The target is methionine synthase from Eubacteriales: MSEQRNIIIDNIDFSEALRYLGYGNSTPDEKTKEILYNCADQLKSVMEGKYTYKVFDLVDGQVPGINFTLEGKSIANHLKNCEKVIFMCATLSAGVDGLIRKMQIRGMADAMFTDSLASAVIEQVCNKAEDEILEDFKEYEHTWRFGLGYGDFPLTGQKQFLDILDAGRRIGVCVNSGMTLVPTKSVTCIIGLGHNLEVSNVKSCDLCNFREKCTFRKDGKNCGK

The starting design is a 63-residue minibinder: RRVKFVFLFQDKNGEIDVESLEFETDSDDEEEIEEEFKDELEEFIEEGEEEYGKFLAKKLFNV

The predicted pose of the binder on its target:
């Protein structure tokens, strides 16, 4: 009966974490590397990668029979020519939030590095979750992961999205009164499935100039790598 | 409630310096908080670049 899926990340993408820390392609000194490796070990000891998803038919740009509206031009364009949608939620679980708070006591360097490492890891979890889900949809083209709140797609539907996925019970993800996902290293997103999809909707818009405006907020701005 | 911005600077030898500022705000939205304190954050980055080195990143934490 389990509706949750587990993801194990063996090798943290340090290149991605360093990008969150402003290094770009440059390399940190050995002292900084040592801090990063220590933070990564602690992160691995507490993180639990999990995801849940549901697949719906898309009819005239909407999902019939659920209490959720795909609102706005951004998501409508994103799902052009799609026949189905995947609603997905992923998380690193609550232990990561506790670790980062504990790191703040030791000094903000550890907290900052652990936060950046966790942002890289949640992306890796989402990539693996997407691959696992798409094994059942090999005949379809698919869009990149479109996050709630991207473009004019409102964040106000976040609670309904989580309720549809039963994410609170399945993987422990909810939204607080400030519209922030809890645990904070969590993602909500939509993937379209169809044929003859627009190239711009299939290509990942990962880690480009739009990333500066997207700021990797804890409440799920994973529109790709 | 109190929030903390943490700043990462790198000197010419590659060594890092981590500094922070705390503020009080009524907002829970990171973009609103950054806009509310935009001038203070920009000033701190400018002063930090003179004192510590190249600005690399800032991150917001709840206190």
């Amino acid at each position: 009966m389990s509706e949750q899926r587990n993801i194990i990340i063996d090798n943290i993408d340090f290149s991605e974490a360093l990008r969150y820390l402003g290094y770009g392609n440059s390399t940190p000194d050995e002292k900084t590397k040592e801090i990063l490796y220590n933070c990564a070990d602690q992160l691995k000891s507490v993180m639990e990668g999990k995801y849940t998803y549901k697949v719906f038919d898309l009819v005239d740009g909407q999902v019939p029979g659920i209490n959720f509206t795909l609102e706005g031009k951004s998501i409508a364009n994103h799902l052009k020519n799609c026949e189905k949608v995947i609603f997905m939620c992923a998380t690193l679980s609550a232990g990561v939030d506790g670790l980062i708070r504990k790191m703040q006591i030791r000094g903000m360097a550890d907290a900052m590095f652990t936060d950046s490492l966790a942002s890289a890891v949640i992306e890796q979890v989402c990539n693996k979750a997407e691959d696992e889900i798409l094994e059942d949809f090999k005949e379809y083209e698919h869009t990149w992961r479109f996050g709630l709140g991207y473009g004019d797609f409102p964040l106000t539907g976040q609670k309904q999205f989580l309720d549809i996925l039963d994410a609170g019970r399945r993987i422990g993800v909810c939204v607080n009164s400030g519209m922030t996902l809890v645990p904070t290293k969590s993602v909500t997103c939509i993937i379209g499935l169809g044929h003859n999809l627009e190239v711009s909707n299939v290509k990942s818009c990962d880690l480009c100039n739009f990333r500066e405006k997207c700021t990797f907020r804890k409440d799920g701005k994973n529109c790709g790598k | 409630r109190r929030v903390k911005f943490v700043f990462l600077f790198q000197d010419k030898n590659g060594e890092i310096d981590v500094e922070s500022l705390e503020f009080e705000t009524d907002s829970d939205d990171e973009e609103e908080i950054e806009e509310e304190f935009k001038d203070e954050l920009e000033e701190f980055i400018e002063e930090g670049e003179e004192e510590y080195g190249k600005f690399l990143a800032k991150k917001l934490f709840n206190v």

The site is mostly helical. Target residues L21, I100, M108, A109, A111, M112 and F113 form a nonpolar surface, with charged D115 and K185 nearby and loops around Y23 and G178. The binder meets it mainly with three strands.

All structures here are computed, and every statement about binding is a prediction drawn from a modeled interface, not a measurement. Each mutant is made from and compared with the working design, the best one so far.

## V18F and E30R

What happens to binding if we go with V18F and E30R?

Predicted binding gets much weaker. The binder's V18, on strand 2, rests against target M108 and A109, while its E30, on helix 1, has no lasting contact. The mutant has no reliable placement on the target. Phenylalanine may be too bulky here, but the two swaps are not tested separately.

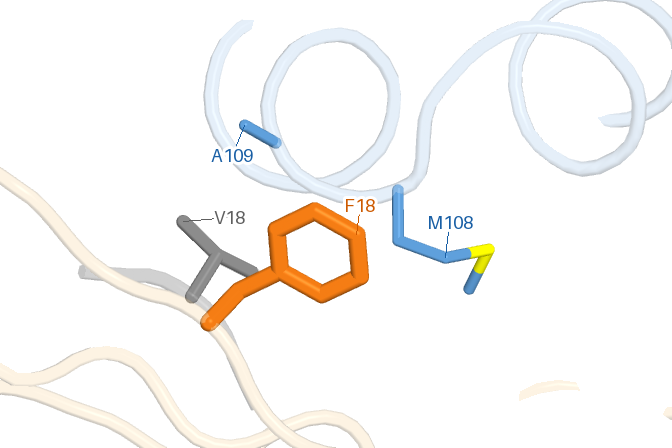
V18F beside target M108 and A109, with the old side chain in gray, the new one in orange and target residues in blue. In every panel, a dashed line is a polar contact in that particular model; the text counts only contacts that most of the models share.

## L8F and A57L

What do L8F and A57L do to affinity?

They lower predicted affinity sharply. The binder's L8, on strand 1, lies against target L21, M112 and F113, and its A57, on strand 3, also meets L21. Enlarging both could crowd that shared patch, though no trustworthy bound structure emerges to show it.

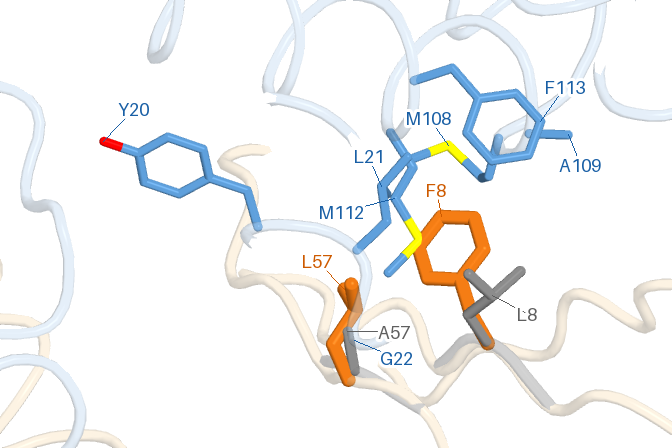
L8F and A57L overlaid on the earlier design's pose, with target Y20, L21, G22, M108, A109, M112 and F113.

## K4R and V6G

Should I worry about K4R with V6G, or welcome it?

Worry: binding is predicted to worsen greatly. On the binder's strand 1, K4 touches target M108, and V6 touches M108 and M112. The mutant cannot be placed with confidence. Arginine keeps the charge in a bulkier group, while glycine removes a side chain and can loosen a strand, but neither swap can be blamed alone.

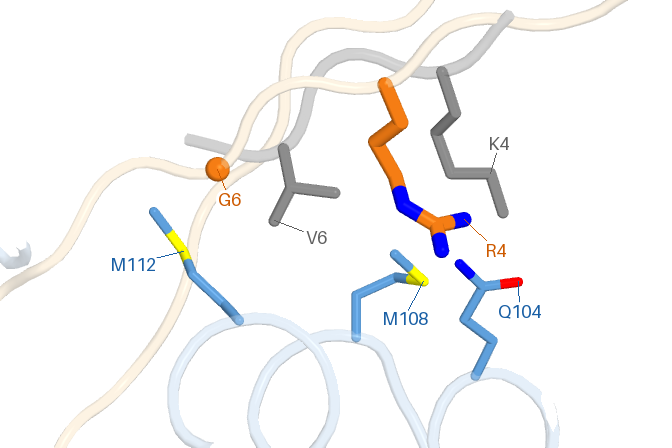
K4R and V6G overlaid on the earlier design's pose, with target Q104, M108 and M112.

## F61L

Does the F61L mutant bind more tightly or more loosely than the working design?

Far more loosely, by prediction. The binder's F61, on strand 3, sits against target I100, M108 and A111, and with leucine there the binding position becomes uncertain. Leucine is still nonpolar, so the ring's size and flat shape probably matter.

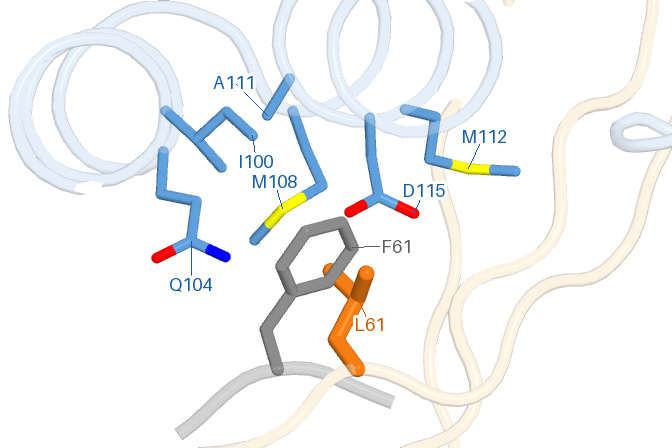
F61L among target I100, Q104, M108, A111, M112 and D115.

## A57H

Does A57H affect binding?

It seems to: predicted binding improves, and this mutant becomes the working design. On strand 3, alanine meets only target L21. Histidine keeps that contact, reaches target M112 and hydrogen bonds to the backbone of target Y20. A ring that can both pack and hydrogen bond appears to suit this spot, even though the binder's K59 loses its contact with M112.

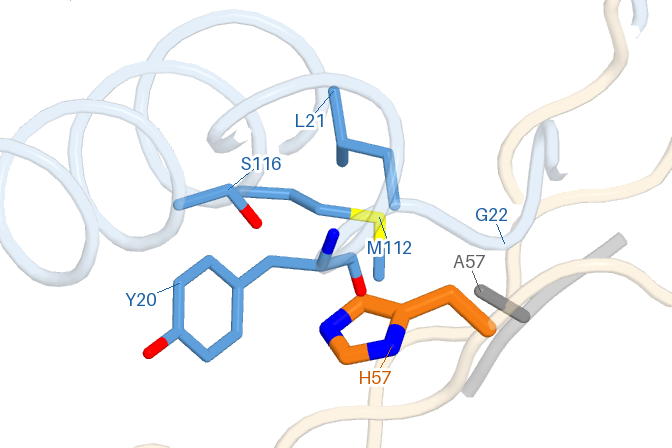
A57H with target Y20, L21, G22, M112 and S116.

## F61N

What happens to binding with F61N?

It gets much weaker in the model. The binder's F61 now contacts target I100, Q104, M108, A111 and D115, whereas asparagine yields no dependable complex. Both a nonpolar and a polar replacement fall short, which suggests that this surface needs the broad ring.

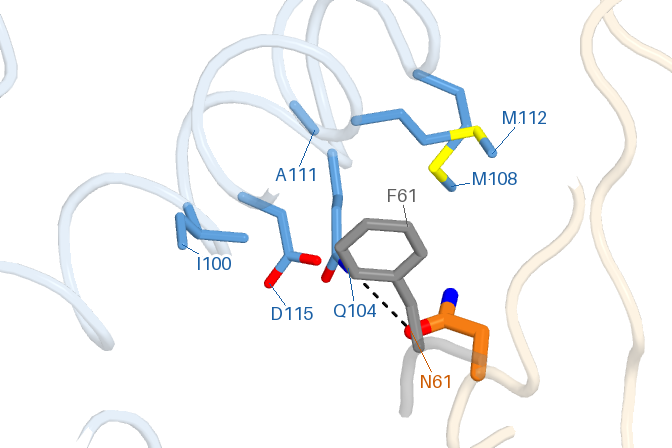
F61N among target I100, Q104, M108, A111, M112 and D115.

## F55M and N62I

What do F55M and N62I do to affinity?

Nothing meaningful; predicted affinity holds steady, and neither swap is kept. On the binder's strand 3, position 55 has no stable target contact before or after. Its N62 only grazes target Q104, and isoleucine makes no lasting contact, so there seems to be little to gain or lose.

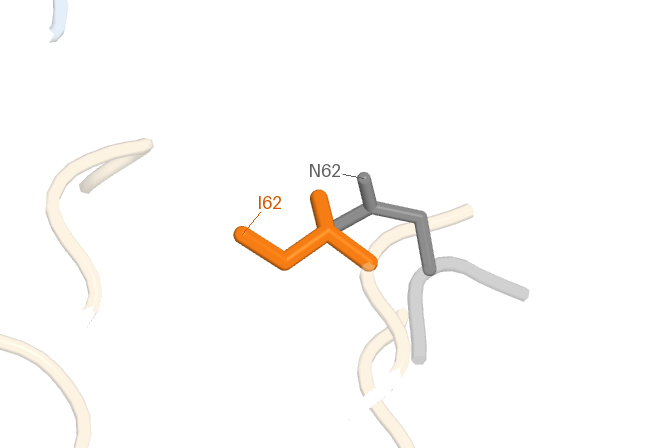
N62I, with no target residue near enough to draw.

## L8D

Should I worry about L8D, or welcome it?

Worry: binding is predicted to worsen. Leucine's strand 1 contacts with target L21, M112 and F113 disappear, and the binder sits differently. Aspartate hydrogen bonds to target S119 and forms a salt bridge with target K185, but lies near the negative charge of target D115. The new polar contacts apparently do not repay that repulsion and the lost packing.

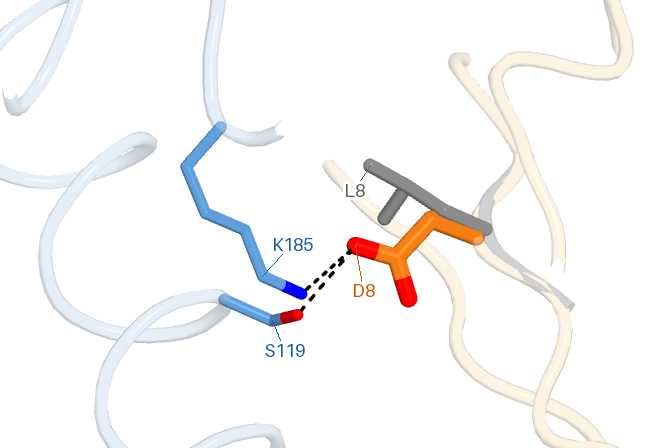
L8D with target S119 and K185, the old binder overlaid on the new pose.

## F55M

Does F55M alone make the binder hold more tightly or more loosely?

Neither; it is predicted to bind about as well, and the working design stays. Neither side chain at this strand 3 position engages the target consistently. A hydrogen bond from the binder's D28 to target S177 disappears, at no evident cost.

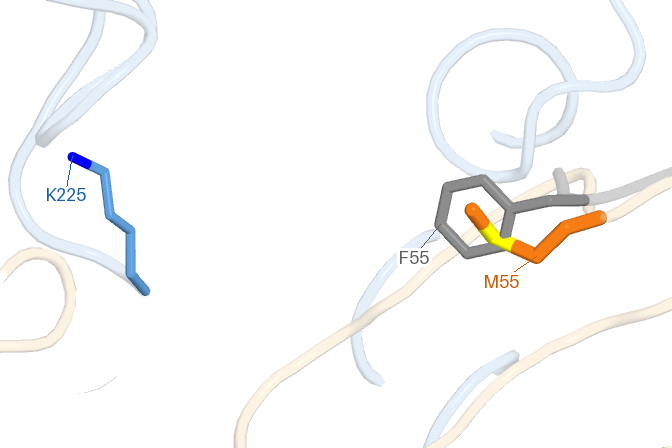
F55M with target K225.

## K59W

Does K59W affect binding?

It seems to: predicted binding weakens greatly. The binder's K59, on strand 3, lies against target D115 and forms a salt bridge with it, despite the like charge of target K185 nearby. Tryptophan leaves no convincing bound arrangement, plausibly because it removes the charge pair, adds bulk, or both.

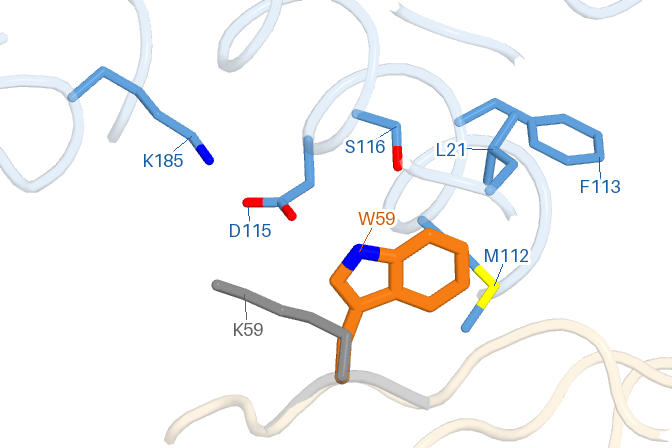
K59W overlaid on the earlier design's pose, with target L21, M112, F113, D115, S116 and K185.

## I16A

What happens to binding if we go with I16A?

Predicted binding improves, and I16A joins A57H in the working design. On strand 2, isoleucine leans on target F113, while alanine just brushes target Y23 and T32. The gains lie elsewhere: the binder's L8 and Q10 now meet Y23, and Q10 hydrogen bonds to target S26. The smaller side chain may let the sheet settle closer to that loop.

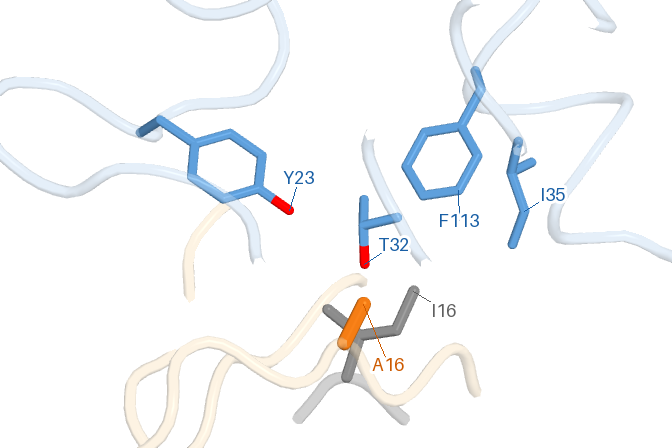
I16A with target Y23, T32, I35 and F113.

## D28E

What does D28E do to affinity?

Computed affinity stays about level, so the swap is not carried forward. The binder's loop residue D28 skims target S177 and G178, and glutamate skims only S177. Lengthening an acidic side chain at such a light contact seems to matter little.

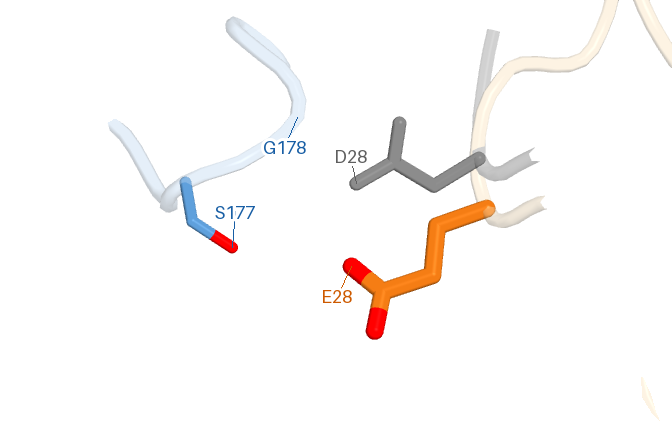
D28E beside target S177 and G178.

## E15N and L56E

Should I worry about E15N with L56E, or welcome it?

Worry: binding is expected to be much worse. The binder's E15, on strand 2, hardly reaches target D29, while its L56, on strand 3, covers target G22 and Y23. The mutant's position on the target is unresolved. Putting a charge in place of leucine's packing is the likelier cause, but no mutant isolates it.

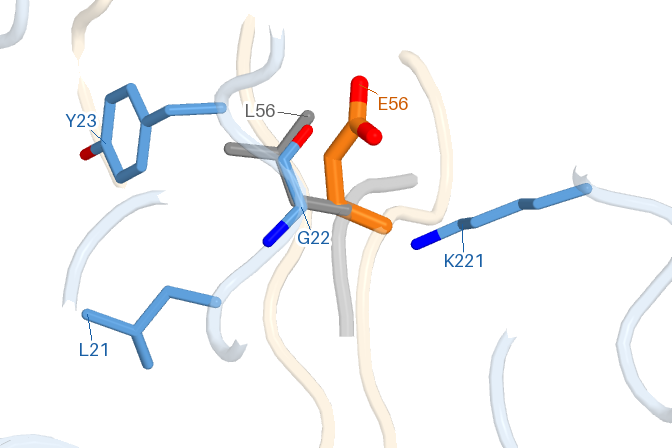
L56E with target L21, G22, Y23 and K221.

## V18A

Does the V18A mutant bind more tightly or more loosely?

Much more loosely, according to the prediction. On strand 2, valine contacts target A109, and alanine contacts both M108 and A109, so the local contacts do not explain the drop. However, the binder's L8 and Q10 lose target Y23, and Q10 loses its hydrogen bond to target S26. Valine may hold the sheet at an angle that allows those contacts.

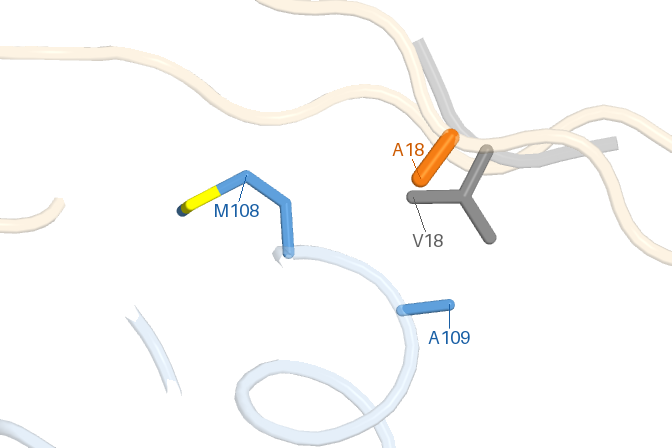
V18A beside target M108 and A109.

## V6G and E30P

Do V6G and E30P together affect binding?

They seem to: predicted binding improves, and both enter the working design. On strand 1, valine's packing against target M108 and M112 fades to a light touch with glycine. On helix 1, proline grazes target G178 and T180, where glutamate has no lasting contact. The binder's S20 gains target M108, while its L8 loses target M112.

These contacts do not clearly explain the gain, and neither swap can take sole credit. V6G also appears in the much weaker mutant with K4R, so its effect may depend on its surroundings.

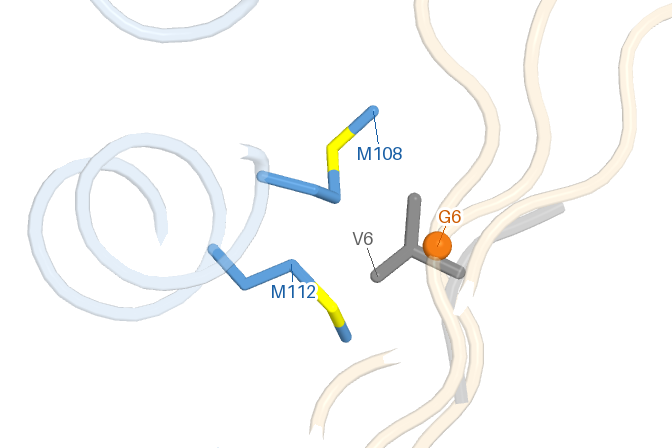
V6G beside target M108 and M112.

## The resulting design

The best design overall carries V6G, I16A, E30P and A57H. It is predicted to bind far better than the start, and its interface is modeled with confidence.

Its sequence is: RRVKFGFLFQDKNGEADVESLEFETDSDDPEEIEEEFKDELEEFIEEGEEEYGKFLHKKLFNV

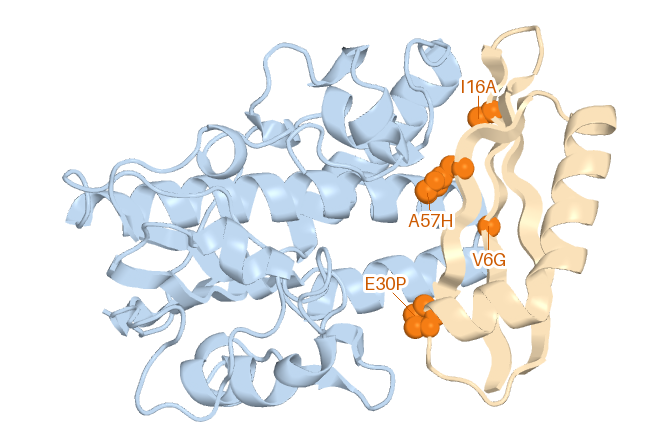
The whole final complex, with the target in pale blue, the binder in pale orange and side chains that differ from the start as orange spheres.

## What does this target want from a binder?

The predictions favor a sheet with a nonpolar center. That means an aromatic ring at binder position 61 against target I100, M108 and A111, leucine at 8 against target L21, Y23 and F113, and valine at 18 over target M108 and A109. Leucine at 56, over target G22 and Y23, probably belongs here too, though the evidence comes from a paired swap.

Around that center they favor polar groups with partners: histidine at binder position 57 for the backbone of target Y20, and lysine at 59 for target D115. A small residue at 16 appears to help the binder's Q10 reach the target's Y23 loop. Glycine at 6 and proline at 30 are supported only as a pair, and the swaps tried at 28, 55 and 62 make little difference.

The predictions argue against replacing the binder's ring at 61 with a smaller side chain, putting a negative charge at 8, shrinking 18, or trading the lysine at 59 for a bulky neutral residue. Less certainly, they also disfavor extra bulk at 18, enlarging 8 and 57 together, and an acid at 56.